User: Arginine turns up again and again at this site on a RimK/LysX family protein from Actinomycetota. How does a 64-residue minibinder meet it?
The target: MPTREPTPVLGWKEQASLPGWGIRRLRVKLDTGARSSAVHVRDLTVVGHHVVDGRELPILRFAVMLGRDRHARRRIVTAPAVGFRRVRDTGARAERRPVVRTRVVCGPLDRITDITVTDRTGMNFRMILGRSTLEGYLVDPGRGYRSTPAPPRRSAVEPQRRTPPRAVLPPPRRPPGDHPSVPDRKRHR
The starting binder: NKKEIRKIMKELKKAYKKIDKKLSKIYEKIEKSGDKKLLEEFDDFSTDIDNYYDDAQDDLKKKL

This is the structural model for those sequences.
Amino acid sequence: MPTREPTPVLGWKEQASLPGWGIRRLRVKLDTGARSSAVHVRDLTVVGHHVVDGRELPILRFAVMLGRDRHARRRIVTAPAVGFRRVRDTGARAERRPVVRTRVVCGPLDRITDITVTDRTGMNFRMILGRSTLEGYLVDPGRGYRSTPAPPRRSAVEPQRRTPPRAVLPPPRRPPGDHPSVPDRKRHR
Amino acid sequence: NKKEIRKIMKELKKAYKKIDKKLSKIYEKIEKSGDKKLLEEFDDFSTDIDNYYDDAQDDLKKKL
Repeated sequence: MPTREPTPVLGWKEQASLPGWGIRRLRVKLDTGARSSAVHVRDLTVVGHHVVDGRELPILRFAVMLGRDRHARRRIVTAPAVGFRRVRDTGARAERRPVVRTRVVCGPLDRITDITVTDRTGMNFRMILGRSTLEGYLVDPGRGYRSTPAPPRRSAVEPQRRTPPRAVLPPPRRPPGDHPSVPDRKRHR
Repeated sequence: NKKEIRKIMKELKKAYKKIDKKLSKIYEKIEKSGDKKLLEEFDDFSTDIDNYYDDAQDDLKKKL
């Protein structure tokens, strides 16, 4: 009788990587209210064209901003569009936003997914993962950084365990009692 | 209470923008130096600062 594995759970915010774009740490919102994933970029331009299934689509160049200043750290991406998503905006009714495809890694989530590219600024989350990317995962609305590291917190001194694990130390002999396991995990003091 | 929270968020944003601008200039200098290890370390430091700011804004926004 097969046993079903528990559905993996992600926090409502996480740190993802986009290896094809050279992005090691990008704070993302996991947004079950959005159908599609999106990334907010600057300097979106068309630098060429390619053909997919008989359609001519643009090859895009854009900056994924890692900070908020206009000249902040950024990653320049060149990616072919795989389609467009129609977006109702405040100005042009027929505005379409290009869609690109790339690998997203976010804890247990590792998939190639479609991402709508939006030329906007000032966003708290530069990237949202929508339902199309999150299929097969649960999202915990009450906990961030559930499956990826949180930003480091400053502590006065993190106590080292009395005997940090060394590669060749034998297992300790256990006296009768309640000696704890190695610290620095959720089981620590 | 909510009016004060919004004021605090605006002040924090102003302070962060000054820091972010300076970090961006430092990043550029390190990039030009060609020291790839230092660049990666500074990128991680800058990312931590950005995330602390954004997480603080998340926490303040919960009080609105």

Expert: Mainly with its acidic second helix, which faces the target's Arg24, Arg25, Arg27 and Arg73, while its first helix reaches Arg68 and Arg73. All structures and binding outcomes here are computational estimates, and none has been measured.

User: The binder's Glu40 packs against the target's Arg24 and forms a salt bridge with it. Is Glu40→Arg bad news for binding?

Expert: No, it's good news in the prediction, and this mutant becomes the working design. Arg40 still packs against Arg24, now with like charges close together. Arginines can stack their flat ends, but the contacts don't explain why that would beat a salt bridge.

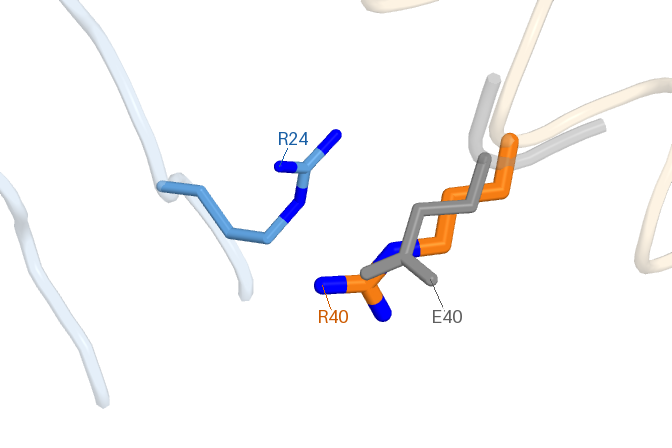
Glu40→Arg beside the target's Arg24, with the old side chain gray, the new one orange and the target's residues blue. These views use one predicted model apiece and draw its polar contacts as dashes; the description keeps to bonds found in a majority of the models.

User: The binder's Asp48 pairs with the target's Arg25 and touches Pro152, while Asp54 pairs with Arg27 and Arg68. Are Asp48→His and Asp54→Tyr likely to reinforce the interaction?

Expert: No, they are predicted to undermine it severely, and neither is kept. The mutant has no reliable pose. Removing two acids from such a basic surface may be costly, as may the added bulk, but the edits can't be judged separately.

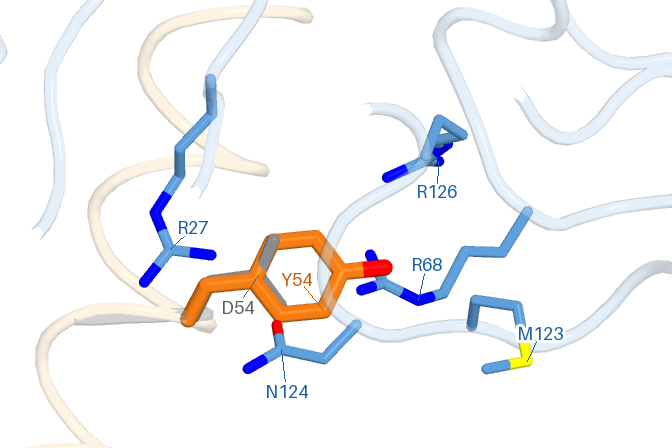
Asp54→Tyr, laid onto the earlier pose, with the target's Arg27, Arg68, Asn124 and Arg126.

User: The binder's Arg40 lies against the target's Arg24. If Arg40→Met were made, would binding suffer?

Expert: Yes, predicted binding would suffer greatly, so Arg40 stays. Met40 still packs on Arg24 and adds a backbone hydrogen bond, but the binder's Asp20 loses its hydrogen bonds to the backbone of the target's Arg68 and Asp69. Position 40 may influence how the whole binder sits, and a long, greasy chain seems insufficient.

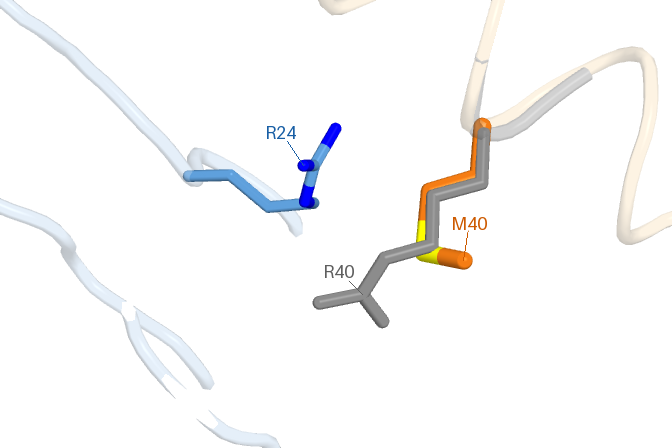
Arg40→Met near the target's Arg24, with the old binder laid onto the new pose.

User: The binder's Tyr27 rests on the target's Arg73, and Arg40 on Arg24. With Tyr27→Gln and Arg40→Gln, which way does binding move?

Expert: Sharply downward in the prediction, and both are dropped. No dependable pose emerges. Each edit removes a flat group that can lie against an arginine, which might be the cause, though either could be responsible.

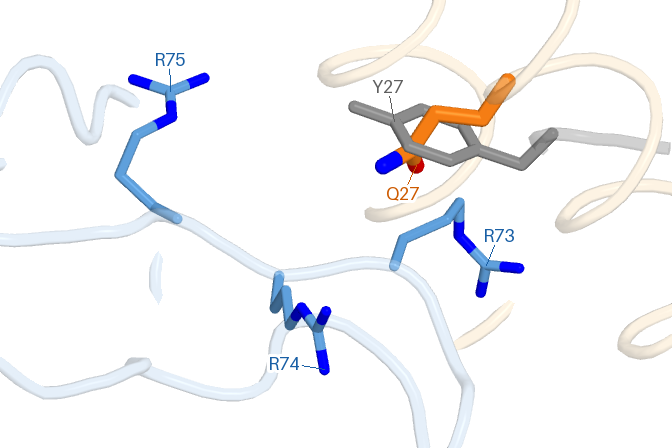
Tyr27→Gln with the target's Arg73, Arg74 and Arg75.

User: The binder's Tyr52 packs on the target's Pro151 and Pro152, and Asp54 has its salt bridges to Arg27 and Arg68. Do Tyr52→Phe and Asp54→Leu spell bad news?

Expert: No, the predicted news is good, and both enter the working design. Leu54 packs against Arg27 and Arg68, while Phe52 makes no consistent target contact here, and the binder's Asp50 loses its salt bridge to Arg73. An arginine's hydrocarbon stem may suit leucine, which also favors helices more than aspartate does. Neither edit can take the credit alone.

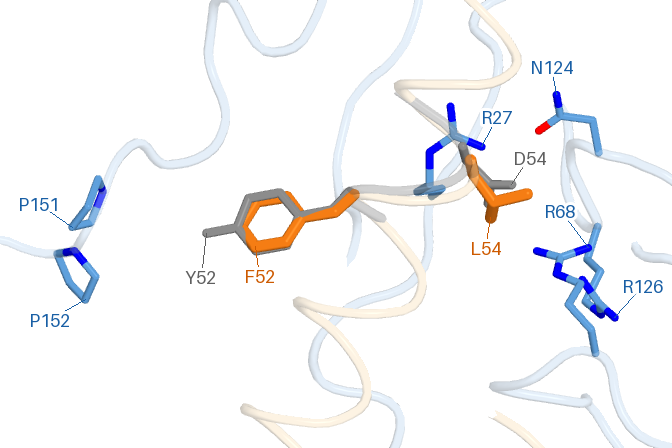
Asp54→Leu and Tyr52→Phe with the target's Arg27, Arg68, Pro151 and Pro152.

User: The binder's Thr47 touches the target's Arg25 and hydrogen-bonds to Arg73, and Leu54 lies on Arg27 and Arg68. Would Thr47→Gln with Leu54→Trp reinforce the interaction?

Expert: No, it is likely to be badly undermined, so the prediction rules out this pair. Gln47 packs on Arg25 and Leu66, and Trp54 on Arg27, Asn124 and Arg126. The binder shifts, and its Asp43 loses both its salt bridge and its hydrogen bond to Arg73. The larger side chains may find room only by displacing the helix.

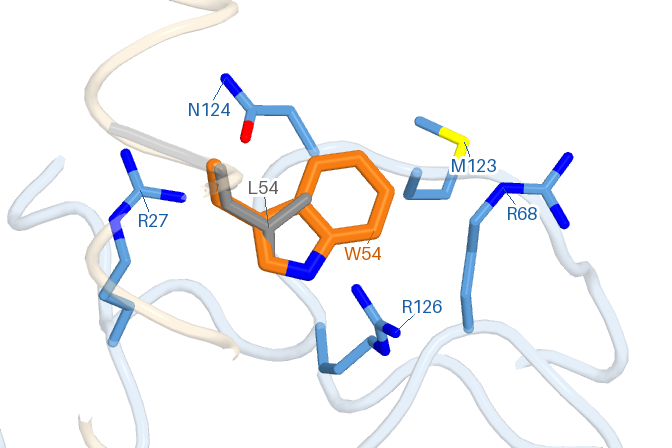
Leu54→Trp among the target's Arg27, Arg68, Asn124 and Arg126, with the old binder laid onto the new pose.

User: The binder's Ser46 touches the target's Arg73. Would binding suffer with Ser46→Asp?

Expert: Yes, it is predicted to suffer, and Ser46 remains. Asp46 does form a salt bridge with Arg73, but the pose moves and the binder's Asp20 loses its hold on the target's Arg68 and Asp69. The new pair apparently comes at the expense of the first helix's contacts.

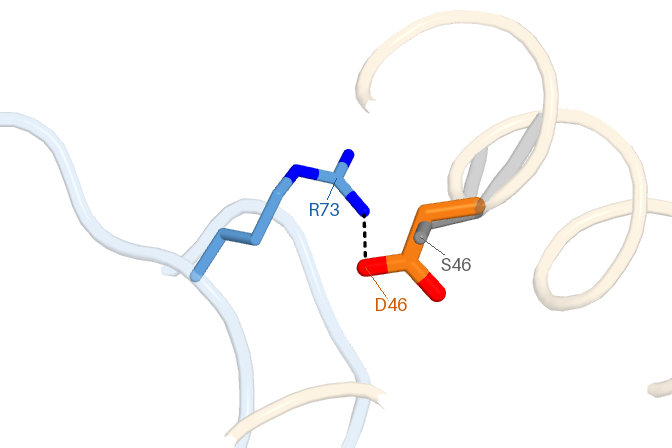
Ser46→Asp beside the target's Arg73, with the old binder laid onto the new pose.

User: The binder's Asp20 hydrogen-bonds to the backbone of the target's Arg68 and Asp69, and Thr47 contacts Arg25 and Arg73. In which direction do Asp20→Asn and Thr47→Glu take binding?

Expert: Steeply downward, by prediction, and neither carries forward. The mutant can't be placed with confidence. Asparagine may accept those backbone hydrogen bonds less well, or glutamate may be too long for position 47, but the pair leaves that open.

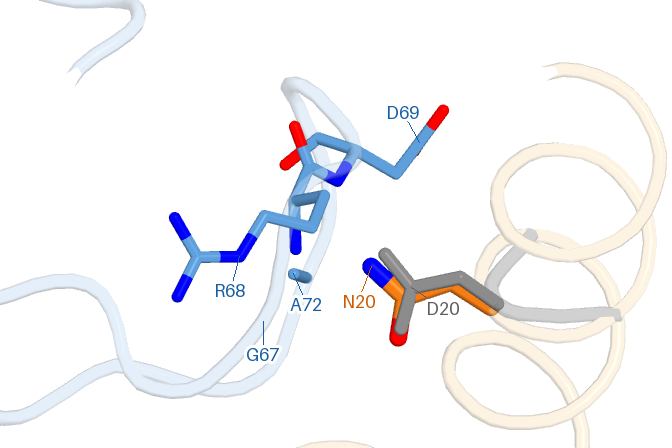
Asp20→Asn, laid onto the earlier pose, with the target's Gly67, Arg68, Asp69 and Ala72.

User: The binder's Ser24 only grazes the target's loop around His71 and Ala72, while Arg40 packs on the target's Arg24. Are Ser24→Asn and Arg40→Lys bad news?

Expert: Yes, very bad news for predicted binding, and both are set aside. Asn24 packs on His71 and Ala72 and hydrogen-bonds to the His71 backbone, while Lys40 still touches Arg24. The pose shifts, and the binder's Asp43 loses its backbone hydrogen bond with Arg73. The new loop contacts may not fit the earlier arrangement, or lysine may be a poor substitute for arginine.

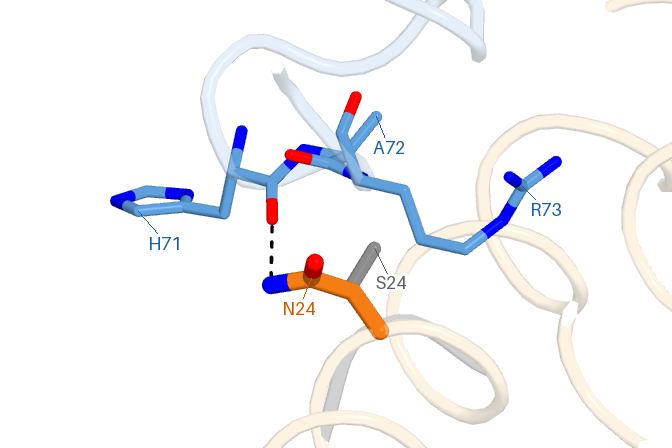
Ser24→Asn near the target's His71, Ala72 and Arg73, with the old binder laid onto the new pose.

User: The binder's Asp50 just brushes the target's Leu66, Gly67 and Arg68, and Arg40 sits against Arg24. Is reinforcement likely from Arg40→Lys with Asp50→Ser?

Expert: No, the modelled interaction weakens, and the working design is unchanged. Lys40 packs on Arg24 and adds a backbone hydrogen bond, while Ser50 remains marginal. The binder's Asp43 again loses its backbone hydrogen bond with Arg73. Both lysine mutants share that loss, hinting that positive charge alone can't replace Arg40, though each carries another edit.

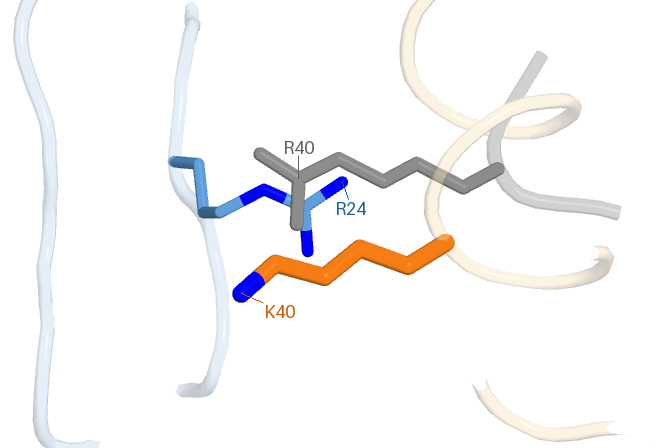
Arg40→Lys beside the target's Arg24.

User: The binder's Asp43 forms salt bridges with the target's Arg24, Arg73 and Arg75, while Asp50 hardly reaches the loop from Leu66 to Arg68. If Asp43→Glu and Asp50→Tyr were made, would binding suffer?

Expert: No, predicted binding would actually improve, and both join the working design. Glu43 keeps Arg24 and Arg75 and packs on Leu66. It lets go of Arg73, which now pairs with the binder's Asp20. Tyr50 lies against Leu66, Gly67, Arg68 and Arg126, hydrogen-bonding to the last. The ring plausibly fills space that aspartate left empty, though either edit may contribute.

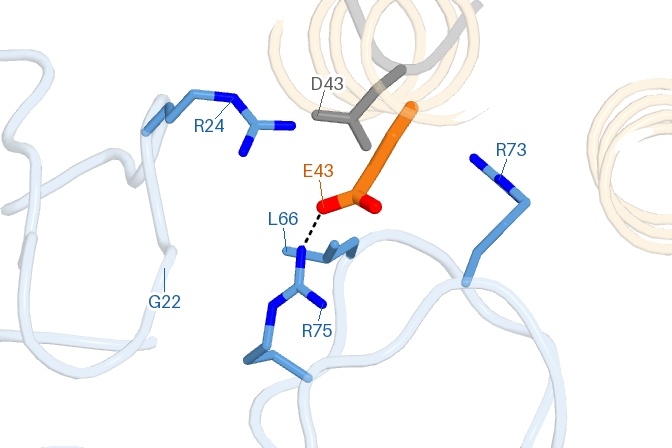
Asp43→Glu with the target's Gly22, Arg24, Leu66, Arg73 and Arg75.

User: The binder's Asp48 pairs with the target's Arg25, touches Pro152 and hydrogen-bonds to the Arg153 backbone. Phe52 now rests on Pro151 and Pro152. Where does binding go with Asp48→Pro and Phe52→Met?

Expert: Downward, according to the prediction, so neither is retained. Pro48 merely packs on Arg25, and Met52 contacts Pro152 and Arg153. The binder's Glu43 also loses its salt bridge to Arg24. Proline removes a charge and tends to strain a helix, while methionine has no ring to lay against the target's prolines, so both are plausible causes.

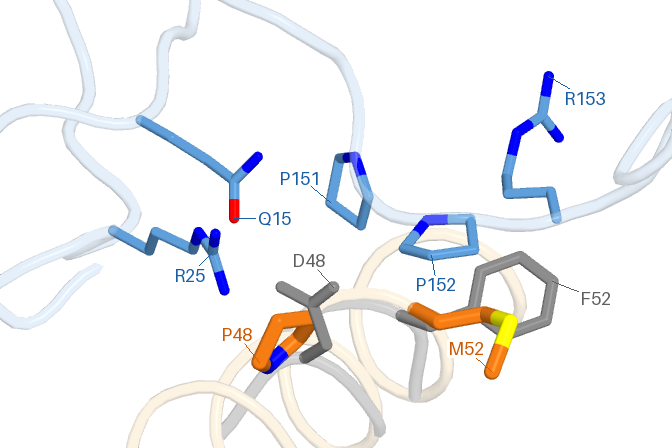
Asp48→Pro and Phe52→Met with the target's Arg25, Pro151, Pro152 and Arg153.

User: The binder's Tyr50 sits between the target's Leu66 loop and Arg126, and Leu54 now touches Arg27 and Asn124. Is it bad news to make Tyr50→Asp and Leu54→Lys?

Expert: Yes, the predicted loss is large, and both are discarded. No trustworthy pose is found. Aspartate presumably gives up the ring's packing, and lysine brings positive charge toward Arg27. Earlier working designs tolerate Asp50, which casts some suspicion on the lysine without isolating it.

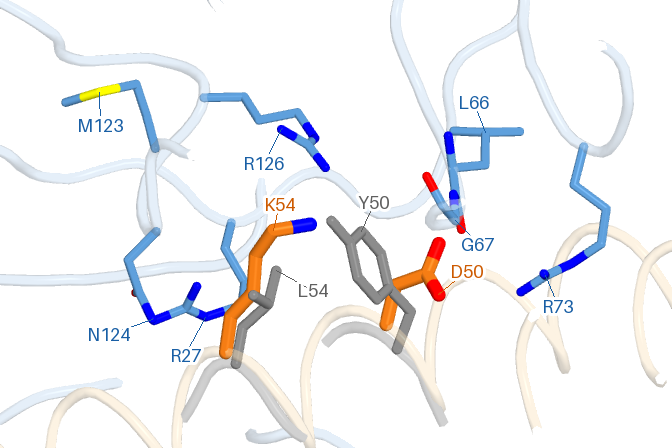
Tyr50→Asp and Leu54→Lys, laid onto the earlier pose, with the target's Arg27, Leu66, Asn124 and Arg126.

User: The binder's Lys13 lies near the target's Arg68, another positive charge. Is Lys13→Ala likely to reinforce the interaction?

Expert: No, the prediction leaves it about as is, and Lys13 stays. Ala13 has no lasting contact with the target. Any repulsion it relieves is probably minor.

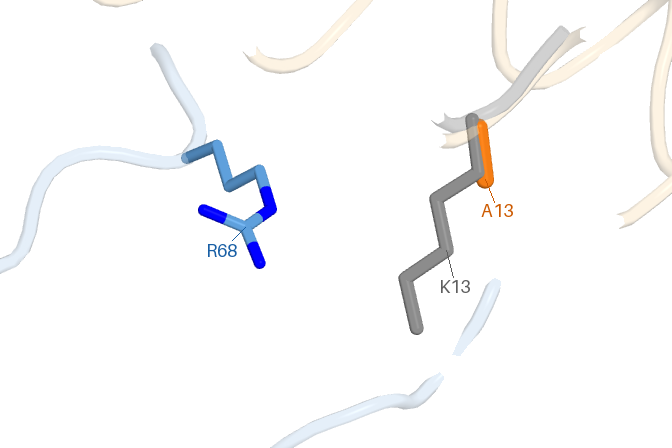
Lys13→Ala near the target's Arg68.

User: The binder's Gln57 scarcely meets the target's Asn124. Would binding suffer under Gln57→Met?

Expert: No, it is expected to hold roughly steady, and the edit isn't adopted. Met57 is just as peripheral, although the binder's Leu54 stops packing on Asn124. Position 57 seems too far out to matter much.

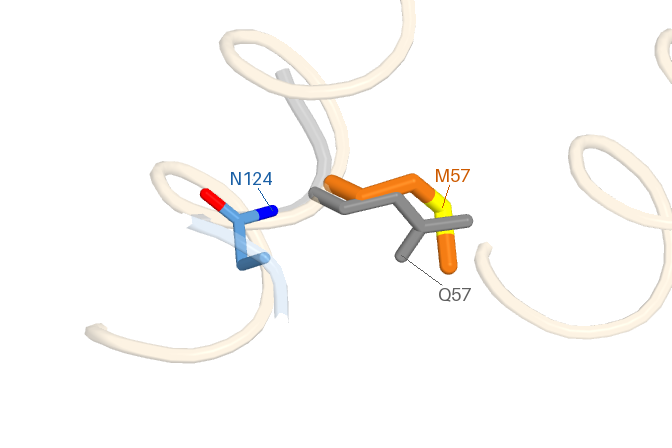
Gln57→Met near the target's Asn124.

User: Which design comes out best overall?

Expert: The one carrying Glu40→Arg, Asp43→Glu, Asp50→Tyr, Tyr52→Phe and Asp54→Leu. Its predicted binding is far better than the starting binder's, and its interface is modelled with confidence.
Its sequence: NKKEIRKIMKELKKAYKKIDKKLSKIYEKIEKSGDKKLLREFEDFSTDIYNFYLDAQDDLKKKL

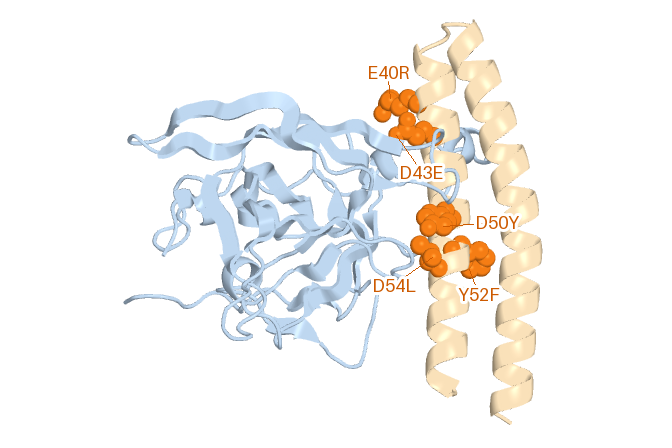
The whole final complex, with the target pale blue, the binder pale orange and the side chains that differ from the start as orange spheres.

User: So what does this target want from a binder?

Expert: The predictions favor a mix of well-placed acids and packing side chains. On the binder's second helix, Glu43, Asp44, Asp48 and Asp55 pair with the target's Arg24, Arg75, Arg25, Arg27 and Lys13. Among them, the favored design has arginine at 40 against Arg24, small residues at 46 and 47, tyrosine at 50 between Leu66 and Arg126, phenylalanine at 52 on the prolines, and leucine at 54 on Arg27. On the first helix, Asp20 holds the backbone of the target's Arg68 and Asp69, and Tyr27 covers Arg73.

The predictions argue against methionine at the binder's position 40 and aspartate at 46. With less certainty, since these edits come in pairs, they also disfavor lysine or glutamine at 40, longer side chains at 47, losing the acids at 20 and 48, and large rings or lysine at 54. Even on this arginine-rich surface, an extra salt bridge can lower predicted binding when the rest of the binder shifts.